The binder covered a surface made mostly of loops and strands, where aromatic and sulfur-containing side chains lay among charged ones. That surface belonged to peptide-methionine (R)-S-oxide reductase from Pseudomonadota, an enzyme that repairs oxidized methionine. All structures and binding effects described here were computed, and none was measured.

Target, possibly one domain of the enzyme: MLRQLNLNDEHRNGTFSCAGCEQRLFSSTTKFDSGTGWPSFWQPLDHAVDTLEDRSFGMRRTAVNCSNCGGHLGHVFDDGPRPTGLRYCMNGVAMRFTPQA

Starting design, a 77-residue minibinder: GPRLPPPPAGLSLEERIAWYRERLEEMKRDPEAFAALSERDLHDFADYAEFFSERERREFQEVLERMKAALERARAQ

Predicted complex (target, then binder):
């Protein structure tokens, strides 16, 4: 049975990094409970991600990729909390968590 | 109209994916009953559907098209 990293229930202080290239992506300080089952953030670290249009399923979503390696991380929506109003809905298996010492 | 309740709390990722597969089967049987699902519900569904098989992803897209058509028919009246 494959072990899956959910990260939705990760509540410790620390940093979420790209699983592919280890670039830092999100601080735990921007993480919030969105009720979706996906780890969610209202802001990435500066310059950490790129966005592009995703037309899958006949829908229009904004995909989020690691700015360093291009790895797909998830999607961003405009239904998030203040201050940004954004919800970065990330695939936990695309990231790794490093707790703050 | 019917709503898509959230999956039960405490499910693993695999269990949440399976829960959405079951919802897909319900939507396939009666797309009109689900035509009023919110945009957020549909986007959340699509995030899990990325883990579906290629066949199931096509079925999801087809169901979404049928739901849109049902809404358009209702609005034309």
């Amino acid at each position: 049975m494959l072990r899956q990293l959910n990260l939705n229930d990760e509540h410790r202080n620390g940093t979420f990094s790209c699983a592919g290239c280890e670039q830092r992506l999100f601080s735990s300080t921007t993480k919030f409970d969105s009720g979706t089952g996906w780890p969610s953030f209202w802001q990435p670290l500066d310059h950490a991600v790129d966005t592009l249009e995703d037309r899958s399923f006949g829908m229009r979503r904004t995909a989020v990729n690691c700015s360093n390696c291009g790895g797909h991380l998830g999607h961003v929506f405009d239904d998030g909390p203040r201050p940004t109003g954004l919800r970065y809905c990330m695939n936990g298996v695309a990231m790794r968590f490093t707790p703050q010492a | 109209g019917p709503r898509l309740p959230p999956p039960p709390a405490g499910l693993s990722l695999e269990e949440r994916i399976a829960w959405y597969r079951e919802r897909l089967e319900e939507m396939k049987r009666d797309p009109e009953a689900f035509a009023a699902l919110s945009e957020r519900d549909l986007h959340d569904f699509a995030d899990y559907a990325e883990f579906f098989s290629e066949r199931e992803r096509r079925e999801f897209q087809e169901v979404l098209e049928r739901m849109k058509a049902a809404l358009e028919r209702a609005r034309a009246q």

Each variant was made from the best design so far and compared with it, and substitutions always refer to the binder. The starting design could not be placed reliably on the target, so its residues had no known contacts.

The first variant, Arg16Lys/Lys68Gly, changed helices 1 and 4. Predicted binding was weaker, and the placement stayed uncertain. Glycine can destabilize a helix, but neither substitution was tested alone.

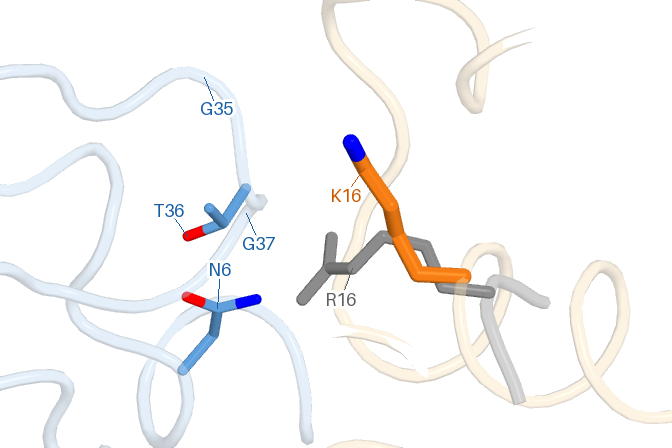
Arg16Lys with target Asn6, Gly35, Thr36 and Gly37; in the close-ups the old side chain is gray, the new one orange and the target's residues blue. Only one of the repeated predictions is pictured each time, with dashes for its possible hydrogen bonds; the discussion ignores those that don't recur across predictions.

Asp47Pro/Phe60Met replaced an acid in helix 3 and an aromatic ring in helix 4. The result was a predicted loss, again without a dependable pose. Proline lacks the backbone NH that helical hydrogen bonding requires and may have contributed.

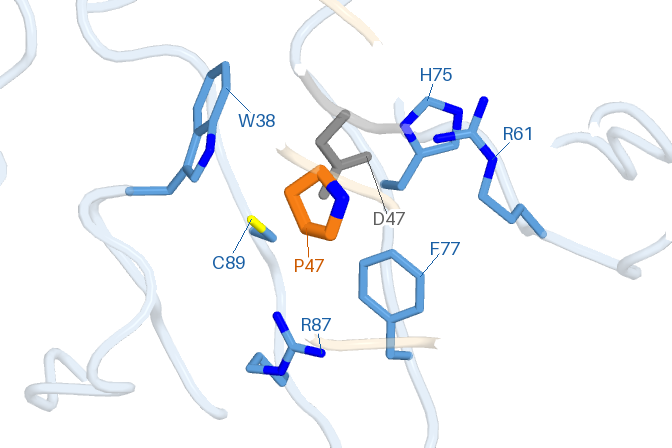
Asp47Pro with target Trp38, Arg61, His75, Phe77, Arg87 and Cys89.

Gln61Val put a short, branched side chain in helix 4. Predicted binding was about the same, and the binder still had no settled position.

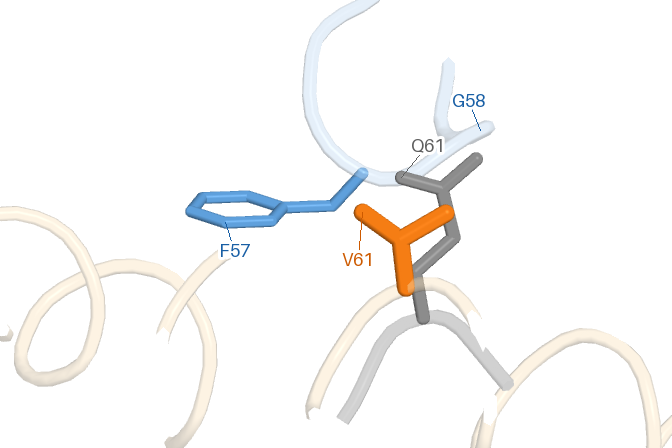
Gln61Val with target Phe57 and Gly58.

Glu14Gln removed a negative charge from helix 1. This left predicted binding essentially unchanged and the pose unresolved.

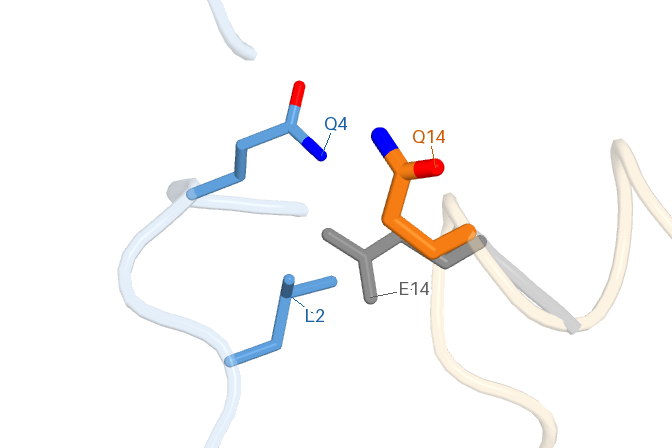
Glu14Gln with target Leu2 and Gln4.

Phe60Leu exchanged the ring in helix 4 for an aliphatic group. Predicted binding weakened. There were no reliable contacts to explain why, although both variants lacking this phenylalanine had now lost ground.

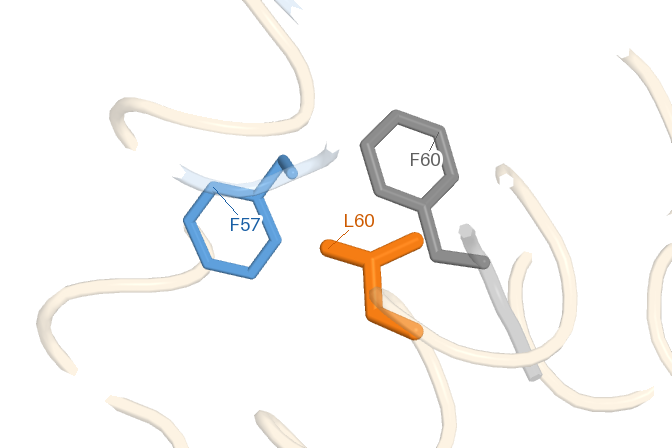
Phe60Leu with target Phe57.

His43Met/Leu64Trp placed a flexible hydrophobic side chain in helix 3 and a large aromatic one in helix 4. A predicted loss followed, with the pose still uncertain, and either change could have been responsible.

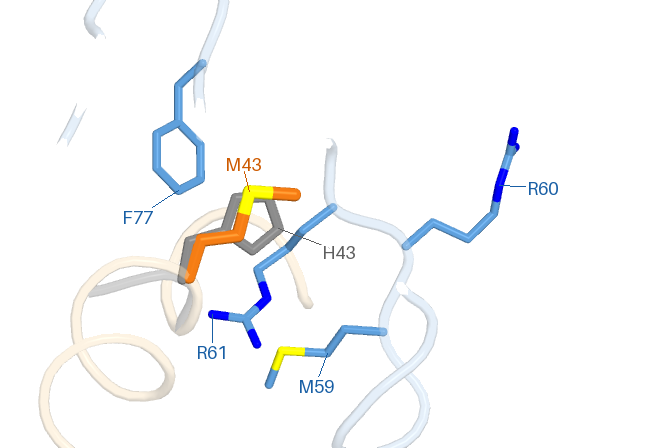
His43Met with target Met59, Arg60, Arg61 and Phe77.

Ala49Val/Arg57Leu made helices 3 and 4 more hydrophobic. Predicted binding was weaker, and the added nonpolar surface did not settle the binder on the target.

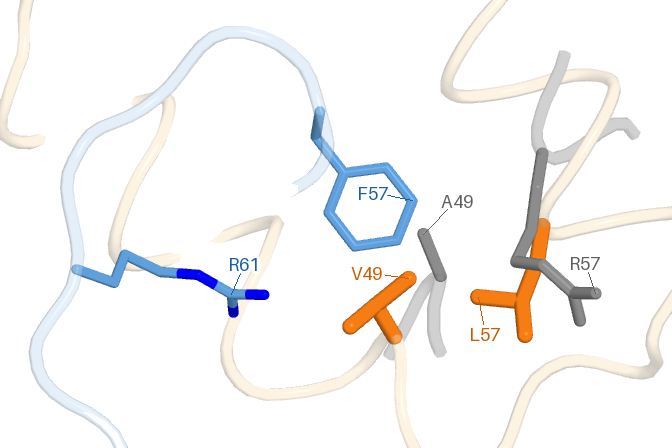
Ala49Val/Arg57Leu with target Phe57 and Arg61.

His43Glu introduced a negative charge into helix 3. It gave a predicted loss, which the still unreliable model of the complex could not explain.

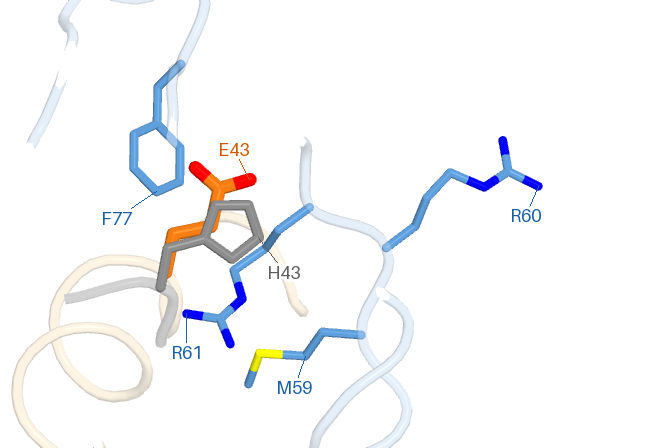
His43Glu with target Met59, Arg60, Arg61 and Phe77.

Leu64Tyr put a phenol ring in helix 4. Predicted binding was stronger, and this became the best design so far. The binder now had a credible pose, with Tyr64 resting against the target's Gly58 and Met59. Glycine leaves its backbone exposed, and a flat ring probably covered that spot and the adjacent methionine better than leucine did. Tryptophan had been tried here only alongside His43Met, so its own effect remained unknown.

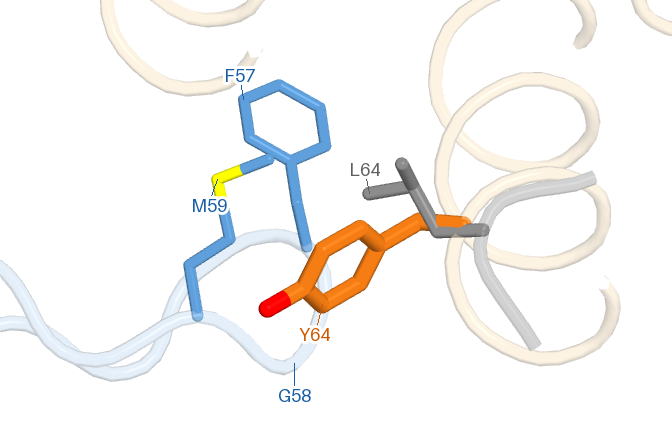
Leu64Tyr with target Phe57, Gly58 and Met59.

With Tyr64 in place, Phe51Leu changed a helix 3 residue that lay against the target's Trp38. Predicted binding hardly moved, and Phe51 stayed. The leucine only grazed target Trp38 and Asn91, suggesting that close packing here mattered little at this stage.

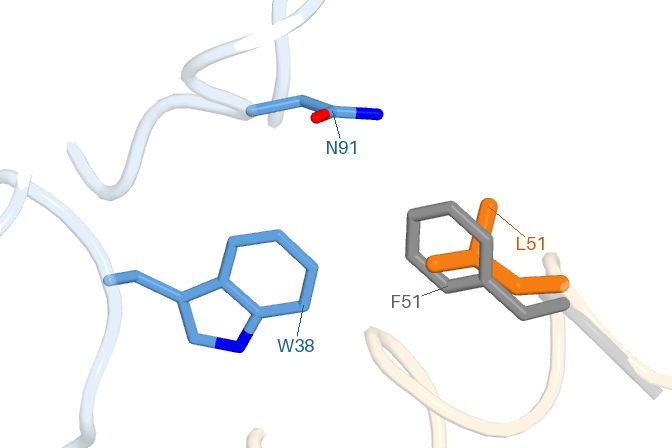
Phe51Leu with target Trp38 and Asn91.

Leu13Gln altered a helix 1 residue that also touched the target's Trp38. There was no clear predicted gain or loss, and the variant was not kept. Glutamine maintained that contact, while the binder's Glu14 lost touch with target Leu2. Position 13 apparently did not require a hydrophobic side chain.

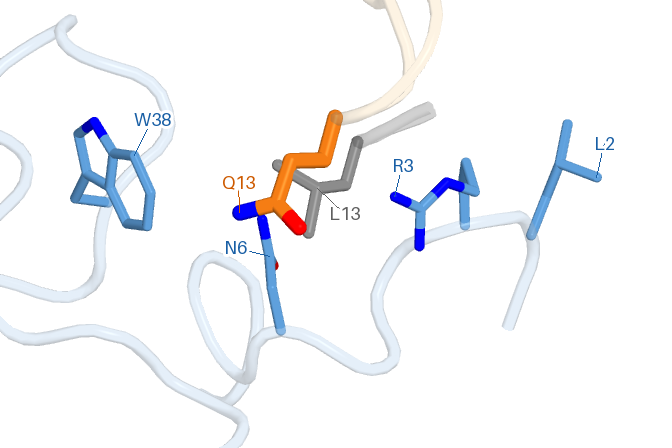
Leu13Gln with target Leu2, Arg3, Asn6 and Trp38.

Glu50Asp/Arg57Thr shortened two side chains that lay against the target's Phe57. Glu50, in helix 3, also formed a salt bridge with target Arg61 and sat near the like charge of target Asp54. Predicted binding was far weaker, and the binder could no longer be placed reliably. Long charged side chains can press their methylene groups against a ring while their tips remain in water or pair with another charge. The shorter ones may have lacked that reach, though their separate effects were unknown.

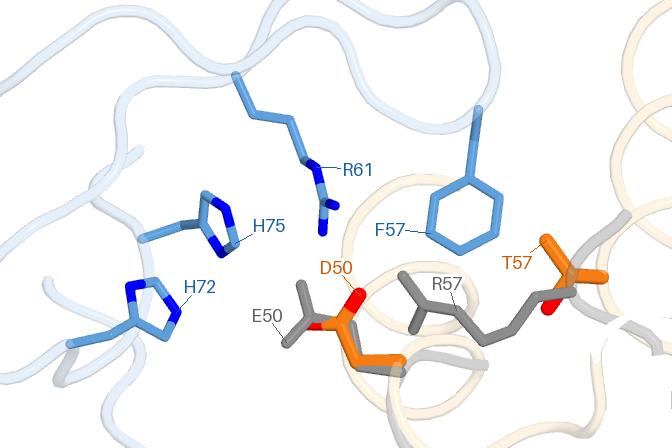
Glu50Asp/Arg57Thr with target Phe57, Arg61, His72 and His75.

Asp47Met replaced a helix 3 residue that touched the target's Trp38 and formed a salt bridge with its Arg61. The predicted gain was large, and the substitution joined Tyr64 in the best design so far. Met47 packed against target Trp38, His75 and Cys89, and the binder's His43 picked up a contact with target Met59. A flexible, nonpolar side chain probably suited this largely aromatic site better than a carboxylate, which is costly to strip of water, even though a salt bridge was given up. The fit was also consistent with an enzyme whose substrate is a methionine derivative.

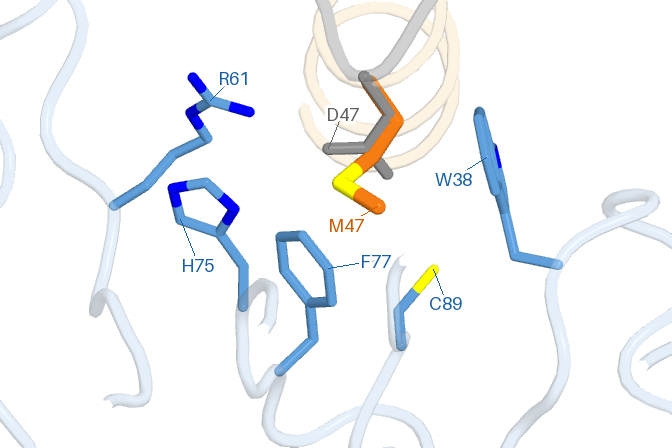
Asp47Met with target Trp38, Arg61, His75, Phe77 and Cys89.

Leu13Pro/Ala46Tyr changed the leucine beside the target's Trp38 and a helix 3 alanine that touched its Phe57 and Met59. Predicted binding was weaker, and the pair was dropped. Pro13 contacted target Leu2 and Leu5, while Tyr46 hydrogen-bonded to the backbone of target Phe57 and packed against that residue, Met59 and Arg61. Other contacts shifted too: the binder's His43 gained a hydrogen bond to target Asp79, and Glu50 came away from target Phe57. The bulky tyrosine may have displaced its neighbors, or proline may have strained helix 1, but the contacts did not settle the cause.

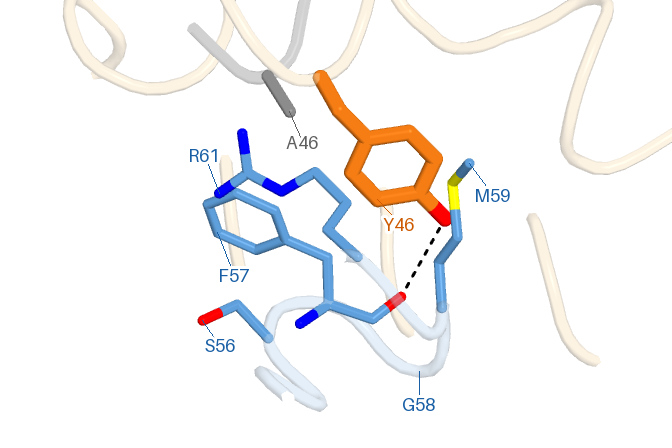
Ala46Tyr with target Ser56, Phe57, Gly58, Met59 and Arg61.

Leu13Gly/Gln61Thr trimmed the same leucine next to the target's Trp38, along with a helix 4 glutamine that touched its Phe57. Predicted binding was much stronger, making this the best design so far. Gly13 only brushed target Leu2 and Leu5, and Thr61 kept the contact with Phe57.

The new interactions arose mostly elsewhere. The binder's Arg16 hydrogen-bonded to the backbone of target Gly35, Ile17 met target Leu2, and Arg40 lay against target Arg87. Meanwhile Glu50 was no longer near target Asp54, and His43 drew away from target Met59 and Arg61. Removing bulk may have let the binder seat itself differently, but neither substitution could be credited alone.

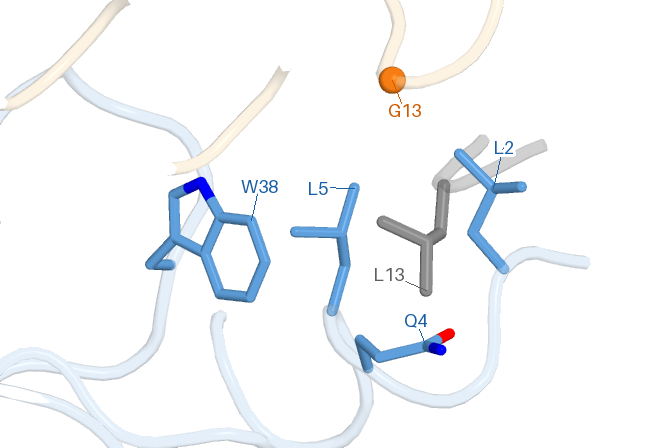
Leu13Gly with target Leu2, Gln4, Leu5 and Trp38.

His43Phe enlarged a helix 3 ring that now rested on the target's Phe77. It caused a large predicted loss and was discarded. Phe43 touched target Met59 and Arg61 as well as Phe77, but the binder lost the Arg16 hydrogen bond to Gly35 and its contacts from Arg40 to Arg87 and from Ala46 to Arg61. Glu50 also returned to the vicinity of target Asp54. Extra packing at one position seemed to have disturbed the wider fit. Together with the earlier methionine and glutamate variants, this suggested a preference for histidine's compact, polar ring.

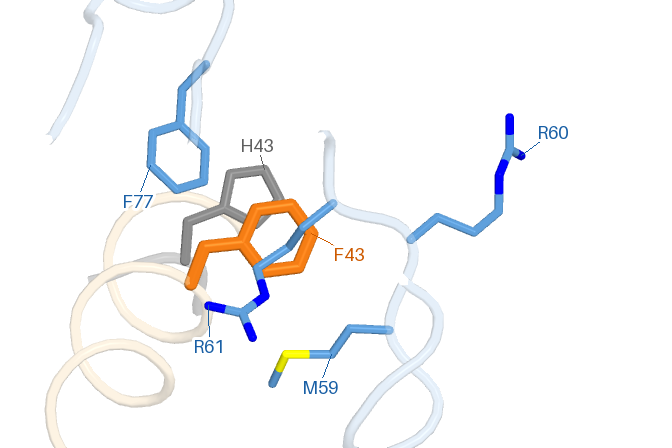
His43Phe with target Met59, Arg60, Arg61 and Phe77.

Ile17His replaced a helix 1 residue that packed against the target's Leu2. Predicted binding fell sharply, so Ile17 was retained. The histidine found no lasting partner on the target, and the binder's Arg16, Met47 and Phe51 lost their respective contacts with target Gly35, Phe77 and Leu2. Glu50 again approached target Asp54. Isoleucine probably supplied a nonpolar anchor that helped position the whole binder and that a polar ring could not reproduce.

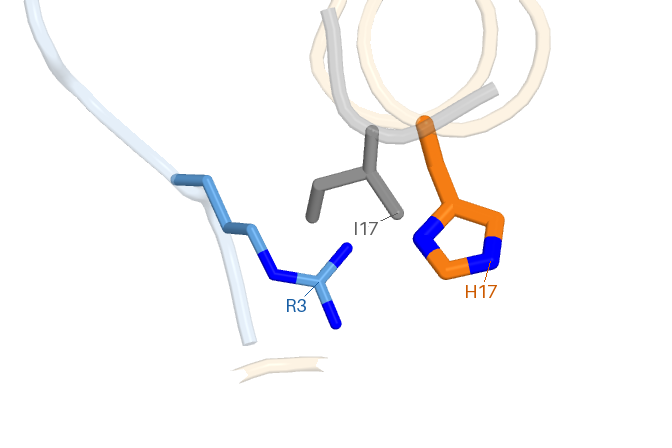
Ile17His with target Arg3, the old binder laid onto the new pose.

Glu14Gln/His43Phe changed residues that touched the target's Leu2 and Phe77, respectively. Predicted binding was far weaker, and neither change was kept. Gln14 made only glancing contact with Leu2, while Phe43 again spread across target Met59, Arg61 and Phe77. The binder's Tyr48 gained a contact with target Leu5, but Arg40, Met47 and Phe51 each lost one, and Glu50 sat near target Asp54. Since His43Phe alone had produced a large predicted loss, it was probably sufficient to explain this one.

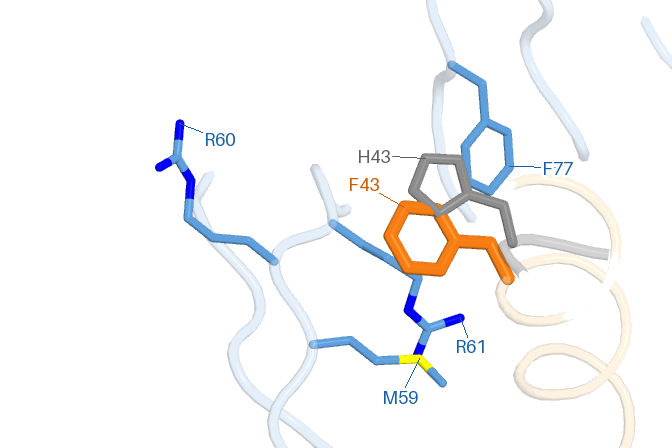
His43Phe with target Met59, Arg60, Arg61 and Phe77.

The best design overall carried Leu13Gly/Asp47Met/Gln61Thr/Leu64Tyr. Its predicted binding was far stronger than that of the starting design, and its interface was modelled with confidence.

Final design: GPRLPPPPAGLSGEERIAWYRERLEEMKRDPEAFAALSERDLHDFAMYAEFFSERERREFTEVYERMKAALERARAQ

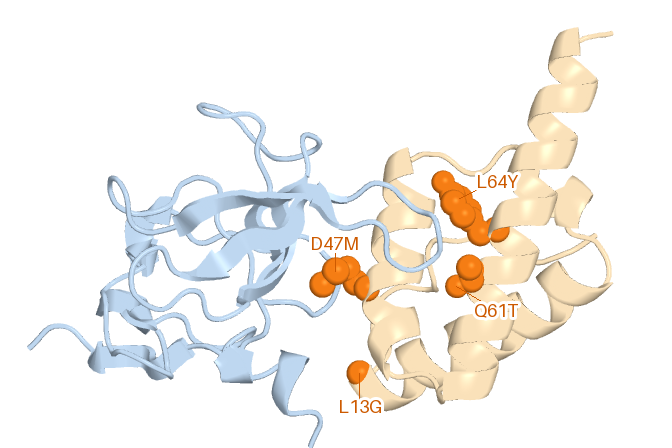
The whole final complex, with the target pale blue, the binder pale orange and the side chains that differ from the start as orange spheres.

At the center of the interface, the predictions favored a flexible hydrophobic side chain, methionine, at binder position 47, against the target's Trp38, His75, Phe77 and Cys89. They also favored tyrosine at 64 over target Gly58 and Met59, a nonpolar isoleucine at 17 against target Leu2, and histidine at 43 beside target Phe77. The target's Phe57 was surrounded by binder Ala46, Ala49, Glu50, Arg57, Phe60 and Thr61, with Glu50 also pairing with target Arg61. Glycine at 13 and threonine at 61 were favored as a pair.

Polar contacts completed the modelled interface, although their individual value was not isolated. The binder's Arg16, Arg40 and Tyr48 hydrogen-bonded to the backbone of the target's Ser34 to Thr36 loop, while Arg40 and Asp44 formed salt bridges with target Asp79 and Arg87, respectively.

The predictions argued against shortening binder positions 50 and 57 together, replacing Phe60 with leucine, putting histidine at 17, or putting phenylalanine or glutamate at 43. The two variants that introduced proline into a helix also fared worse, though each carried a second substitution. Above all, the predictions favored side chains that fitted without disrupting contacts elsewhere, even over larger ones that touched more of the target.